The binder covers a surface of human AP-4 complex accessory subunit RUSC1 where helices, loops and short strands meet, placing a nonpolar proline and phenylalanine patch near several arginines. The binder is an antibody Fv. All structures and binding outcomes here are computational predictions, not experimental measurements.

Target sequence: DVGHLVLTTLCPALHALVADGLKPFRKDLITGQRRSSPWSVVEASVKPGSSTRSLGTLYSQVSRLAPLSSSRSRFHAFILGLLNTKQLELWFSSLQEDAGLLSLLYLPTGFFSLARGGCPSLSTELLLLLQPLSVLTFHLDLLFE

Starting design: VH: QVQLVQSGAEVKKPGSSVKVSCKASGYTFTDYWIEWVRQAPGQGLEWMGVINPRGGSTDYNQRFKGRVTITADESTSTAYMELSSLRSEDTAVYYCARDEYDSGWYFDLWGQGTLVTVSS VL: DIVMTQTPLSLSVTPGQPASISCRSSQSLLYYEGYTYLHWYLQKPGQSPQLLIYEVSNRFSGVPDRFSGSGSGTDFTLKISRVEAEDVGVYYCMQGTYFPLTFGQGTKLEIK

Structure prediction before any mutation:
């Protein structure tokens, strides 16, 4: 069904997109030198603020789900949550507007770095392609039972 | 079939460079990171560095003092490791390995190894 | 650098008997949310290393159930319940989270 297709096709594709240009180690004075992953980008992207408070809530909900034992599963759950709550554009925007975070996590040629700078249409085109999914609801609670 | 196939053995003189290739097949090259590990005769494993093939970002073990360069060519699904200013202590088998960075950061697939011999 | 120390460095075992290999890290490998990226590899004579156990205790695909891993924090153990001839080789632990990635010095398993 559509939920299965999203989990087996779209979520892996978005996972790969977030990995585009990702530096293998996050190297800063606060977090030290730890390995990067698409989930670690999600963790770094969630910050206090009125415009992103709902993203922090979703992150917290996913982080507390006991059956999700891997970073990939948590990333997929987060993507489903973004789709259900129509926050995918918000999340893309929050990443693209934080130049300091992008430079820490990505090469300048990575998808989100390019979408911020020279090719802002990249995010828009992706979001338009995904718009038909907005008429569907992926019940995050049902996936977790 | 899923595999990493490395270039053949090499004999080099001190001071020269060597470039070892690692060709991936049977999976999407850019979905995994490639790690490089070496093993001197009779010795253990030593991590050299890693590349994210999506965009070419790298990190290197500082023990090599900038003598190692890792690159990737997406169009041929091939990673390369170049070690310069070779010394006799660099005689080793050099391995590439696929890095499961998404779910545990473990090396689930290894190349067959490339013996590099540095002799005067 | 995180130093990974294996004991023993060499082990001779009568076929059918158990074997146990210890791996100790110089600092805790406990990662955020309780995950520990400690892995075990086996290098059989003349071969490349192969993944055996990942994340402390998970057997990789195709690995017999006589292999098990355990531990936490700084202390980890690989056990073989009944050693077979095909288990001969050098066993390495590796920490997979912190820069630089580091291996134990290896434990050579031989049949007595």

Numbering runs sequentially along each chain, without an antibody numbering scheme. Binder residues are marked heavy-chain or light-chain, and all others belong to the target.

## Round 1: CDR-H2

The change is V to I at position 50 of the heavy chain, where valine rests against target P24. The predicted outcome for binding is an improvement, and this design becomes the incumbent. Isoleucine touches the same proline, and its extra carbon may fill this nonpolar spot more fully, although some packing on R35 and D20 is lost elsewhere.

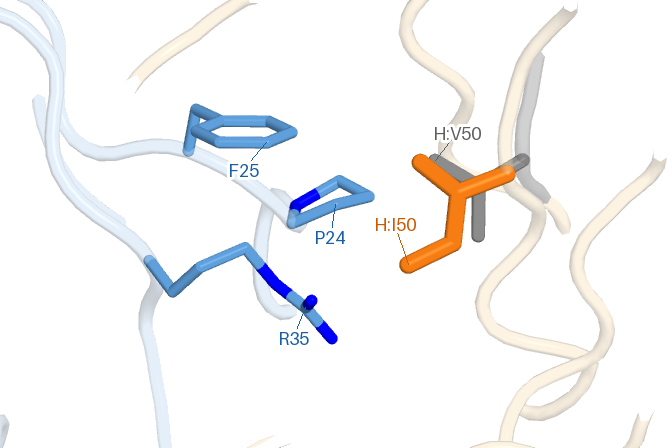
Heavy-chain V to I at position 50, with the old side chain gray, the new one orange, and target P24, F25 and R35 blue. Each close-up shows one of several predicted models, with close polar atoms joined by dashes; some don't hold up in repeat predictions, and the text doesn't count them.

## Round 2: CDR-H3

The change is D to S at heavy-chain position 102. The aspartate forms a salt bridge with target R72 and hydrogen bonds with H15 and S71. Following this substitution, predicted binding is reduced, and the aspartate stays. Serine hydrogen-bonds to S71 and R72 but gives up the salt bridge and the bond to H15, suggesting that a carboxylate better suits this polar, basic site.

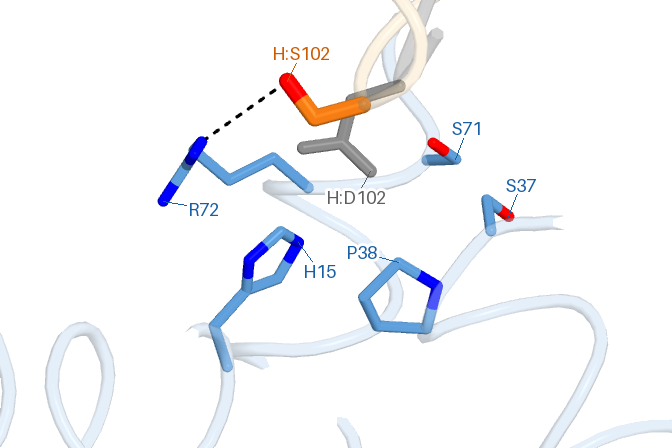
Heavy-chain D to S at position 102, with target H15, S37, P38, S71 and R72.

## Round 3: CDR-H2, framework and CDR-L3

The heavy chain takes I to V at position 50 and Q to E at position 62, and the light chain F to Y at position 99. The isoleucine touches target P24, the glutamine has no stable partner, and the phenylalanine lies against F25, K27 and Q33. With these changes, predicted binding holds steady, and the incumbent stands.

Valine still meets P24, glutamate makes no lasting contact, and tyrosine keeps F25 and Q33 but loses K27. The contacts do not explain why restoring valine costs nothing evident here.

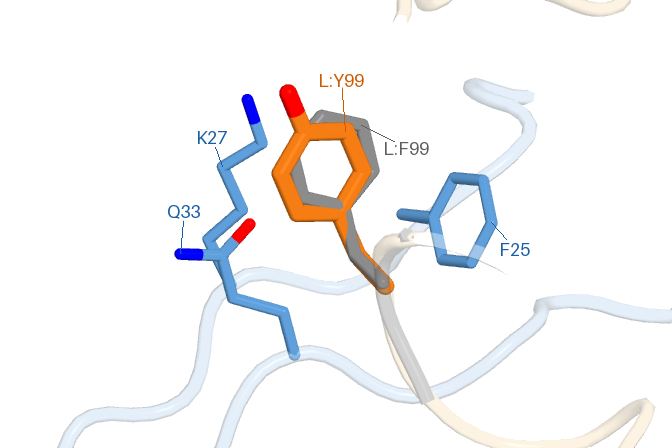
Light-chain F to Y at position 99, with target F25, K27 and Q33.

## Round 4: CDR-H3 and CDR-L3

Heavy-chain S to T at position 103 accompanies light-chain F to Y at position 99. The serine only grazes target S70, while the phenylalanine contacts F25, K27 and Q33. Predicted binding stays put, and neither change is kept. Threonine reaches S71 and hydrogen-bonds to R74, and tyrosine again loses K27. Heavy-chain D102 also loses its hydrogen bonds to S71, so gains and losses may cancel.

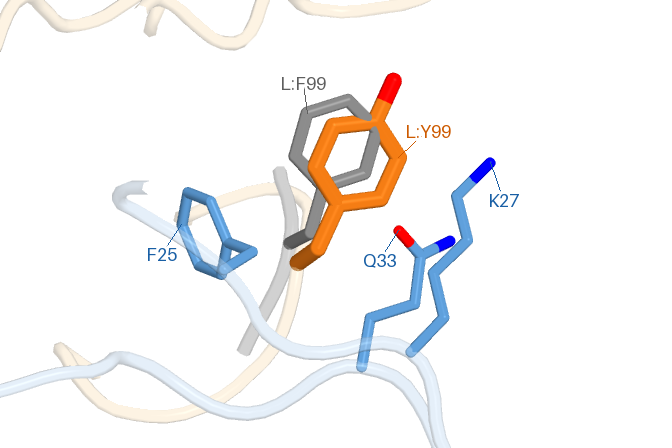
Light-chain F to Y at position 99, beside target F25, K27 and Q33.

## Round 5: CDR-H3 and CDR-L3

The changes are heavy-chain G to S at position 104, which has no persistent target contact, and light-chain F to Y at position 99, against F25, K27 and Q33. The computed outcome is essentially no change in binding, so the incumbent remains. Serine finds no partner either, and the tyrosine hydroxyl adds no hydrogen bond to the target, which may be why little happens.

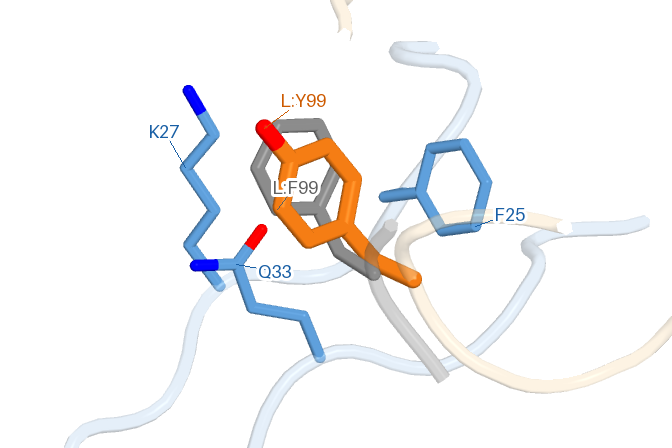
Target F25, K27 and Q33 around light-chain F to Y at position 99.

## Round 6: CDR-H3, CDR-L1 and CDR-L3

Heavy-chain D to E at position 99 joins light-chain L to E at position 30 and F to Y at position 99. The aspartate pairs with target R35, the leucine has no stable contact, and the phenylalanine touches F25, K27 and Q33. Following these changes, predicted binding is enhanced, and all three enter the incumbent.

Heavy-chain E99 keeps the R35 salt bridge, light-chain E30 finds no partner, and light-chain Y99 retains F25 and Q33. The salt bridge to R72 passes from heavy-chain D102 to heavy-chain E100. The longer acid may meet R35 with better geometry, but this round isolates no single change.

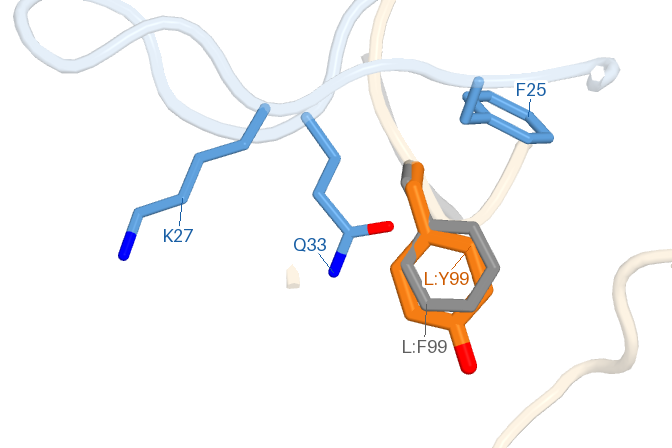
Light-chain F to Y at position 99, near target F25, K27 and Q33.

## Round 7: CDR-L1 and CDR-L3

The light chain takes E to L at position 30, which lacks a target partner, and T to V at position 97, whose backbone hydrogen-bonds to that of R35. With this pair, modelled binding holds steady, and the incumbent is retained. Leucine makes no lasting contact, and valine preserves the backbone bond. Neither the lost charge nor the lost hydroxyl appears important.

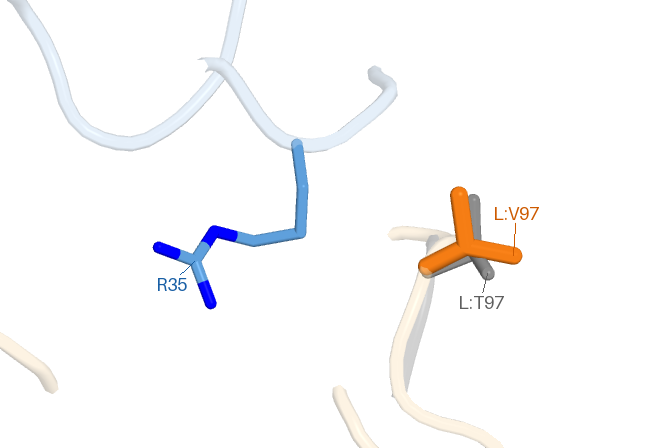
Light-chain T to V at position 97, with target R35.

## Round 8: CDR-H3

The heavy chain takes E to D at position 99 and Y to W at position 101. The glutamate pairs with target R35, and the tyrosine lies against A19 and P38. Predicted binding probably goes down, and the pair is dropped. Aspartate keeps the salt bridge, and tryptophan adds H15 to the existing contacts. The shorter acid or the bulkier ring could be responsible, perhaps by displacing heavy-chain D102, which loses its packing against H15 and P38.

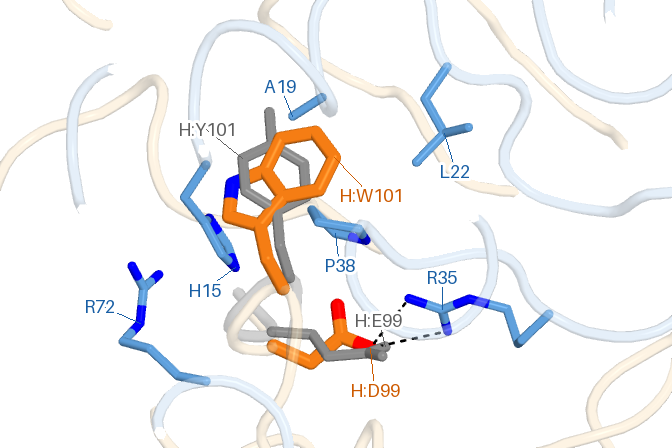
Heavy-chain Y to W at position 101 and E to D at position 99, with target H15, A19, L22, R35, P38 and R72.

## Round 9: CDR-H3 and CDR-L1

Heavy-chain E to D at position 99, a partner of target R35, comes with light-chain H to Y at position 39, which has no stable target contact. The predicted outcome for binding is a decline, and the incumbent stands. Aspartate still pairs with R35 and tyrosine gains no partner, but the bridge from heavy-chain E100 to R72 disappears. The shorter acid may shift the loop, though an indirect effect of the tyrosine is also possible.

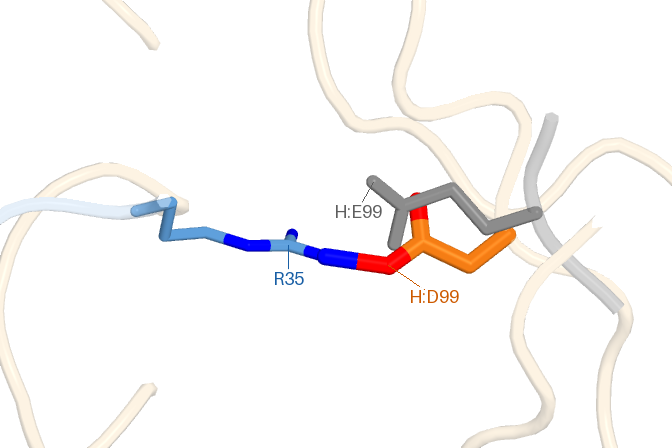
Heavy-chain E to D at position 99, with target R35.

## Round 10: CDR-H3 and CDR-L3

The heavy chain takes E to D at position 99 and S to T at position 103, and the light chain T to I at position 97. The glutamate pairs with target R35, the serine now has no steady partner, and the light-chain threonine bonds to the R35 backbone. Following these changes, computed binding is reduced, and none is kept.

Both links to R35 survive, while the new threonine touches S70 and the isoleucine R34. Heavy-chain E100 again loses R72. Aspartate is common to rounds 8 through 10, making it the likeliest cause, although it is not tested alone.

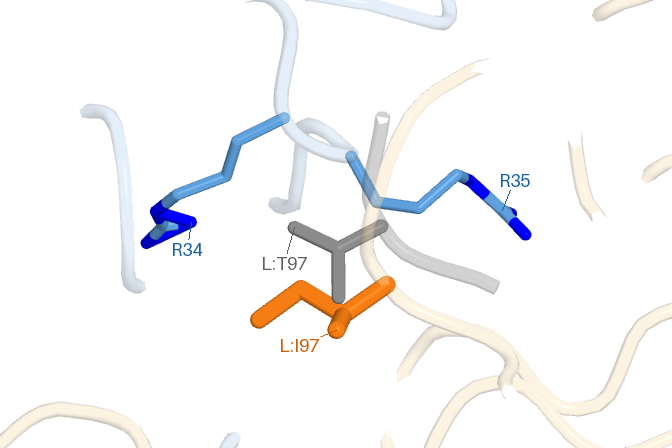
Light-chain T to I at position 97, with target R34 and R35.

## Round 11: CDR-H1, CDR-L1 and CDR-L3

Heavy-chain T to K at position 30 joins light-chain E to L at position 30 and L to I at position 101. Of the old residues, only the leucine consistently touches the target, at F25. With these changes, predicted binding improves, and all three are carried forward.

Isoleucine stays against F25, neither position 30 gains a partner, and light-chain Y32 acquires a hydrogen bond to R34. The different branching of isoleucine may fit the F25 ring better, but this round cannot apportion the gain.

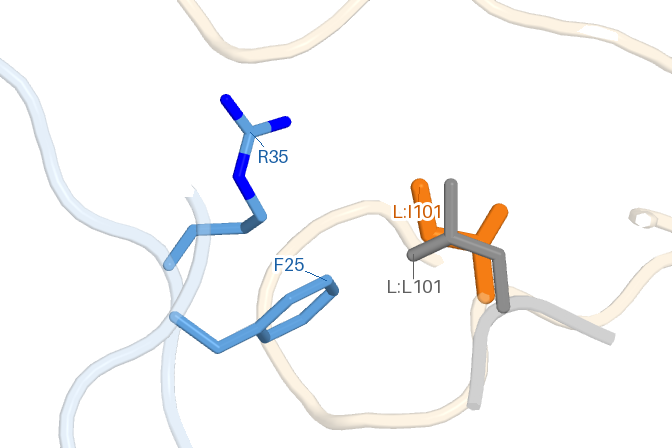
Light-chain L to I at position 101, with target F25 and R35.

## Round 12: CDR-H1 and CDR-L1

The changes are heavy-chain K to T at position 30 and light-chain L to E at position 30, neither site being in steady contact with the target. Predicted binding stays put, and the incumbent remains. The replacements make no lasting contacts either. This variant differs from the round 6 design only by light-chain I101, which points to that residue as the source of the round 11 gain.

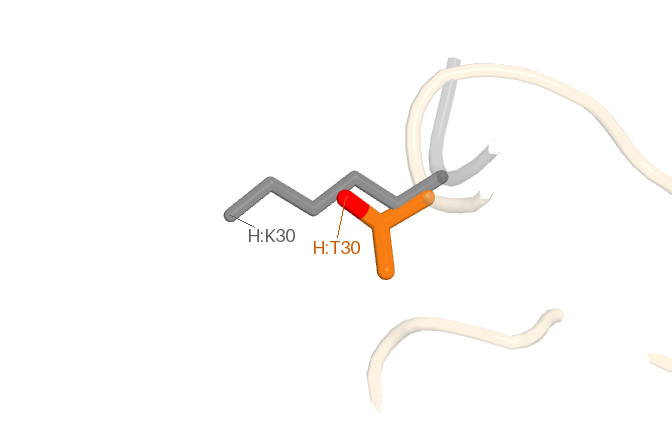
Heavy-chain K to T at position 30, with no target residue near enough to show.

## Round 13: CDR-L1 and CDR-L3

The light chain takes L to E at position 30, which has no target partner, and I to L at position 101, against F25. The predicted outcome for binding is a slight decline, and the changes are discarded. Glutamate remains unpaired, and leucine still touches F25. Since the glutamate is tolerated in round 12, a subtle preference for the shape of isoleucine is the likely reason.

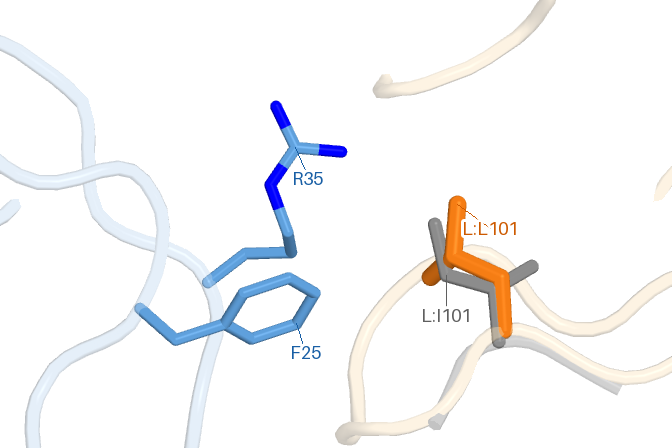
Light-chain I to L at position 101, with target F25 and R35.

## Round 14: CDR-L3

The change is Y to N at light-chain position 99, where tyrosine touches target F25 and Q33 and shares a backbone hydrogen bond with Q33. Following this substitution, predicted binding is essentially unaltered, and tyrosine stays. Asparagine keeps those contacts and adds a hydrogen bond to Q33, suggesting that an aromatic ring is unnecessary here.

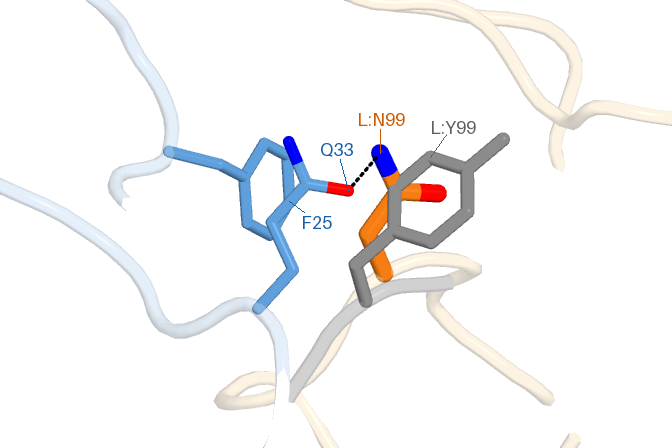
Light-chain Y to N at position 99, with target F25 and Q33.

## The resulting design

The best design is the incumbent from round 11, predicted to bind far better than the start, with a confidently modelled interface. Relative to the start, it carries heavy-chain K30, I50 and E99 and light-chain Y99 and I101.

Final design: VH: QVQLVQSGAEVKKPGSSVKVSCKASGYTFKDYWIEWVRQAPGQGLEWMGIINPRGGSTDYNQRFKGRVTITADESTSTAYMELSSLRSEDTAVYYCAREEYDSGWYFDLWGQGTLVTVSS VL: DIVMTQTPLSLSVTPGQPASISCRSSQSLLYYEGYTYLHWYLQKPGQSPQLLIYEVSNRFSGVPDRFSGSGSGTDFTLKISRVEAEDVGVYYCMQGTYYPITFGQGTKLEIK

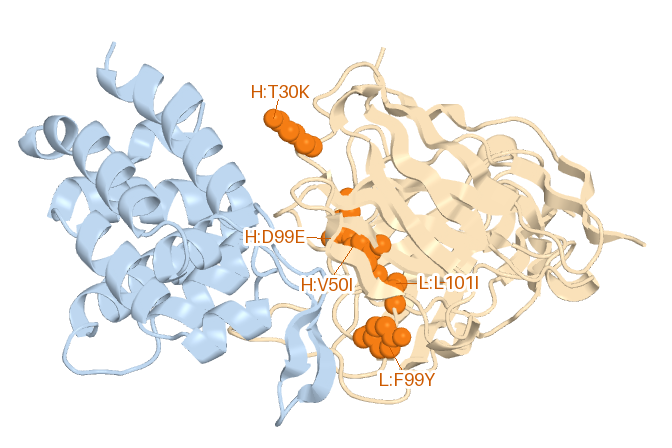
The whole final complex, with the target pale blue, the binder pale orange and side chains that differ from the start as orange spheres.

The predictions favor branched nonpolar side chains on the target's nonpolar patch: heavy-chain I50 against P24 and light-chain I101 against F25, alongside the unvaried heavy-chain W33 and W47. They also favor acids facing its arginines. Heavy-chain E35 and E99 pair with R35, with glutamate apparently preferable to aspartate at position 99, and heavy-chain D102 engages H15 and R72.

Light-chain positions 97 and 99 hydrogen-bond through their backbones and tolerate some side-chain variation, while position 30 on either chain seems to matter little. The predictions argue against serine at heavy-chain position 102 and, less directly, against shortening heavy-chain E99. Larger side chains at heavy-chain positions 101 and 103 add contacts but bring no predicted benefit in the combinations tried.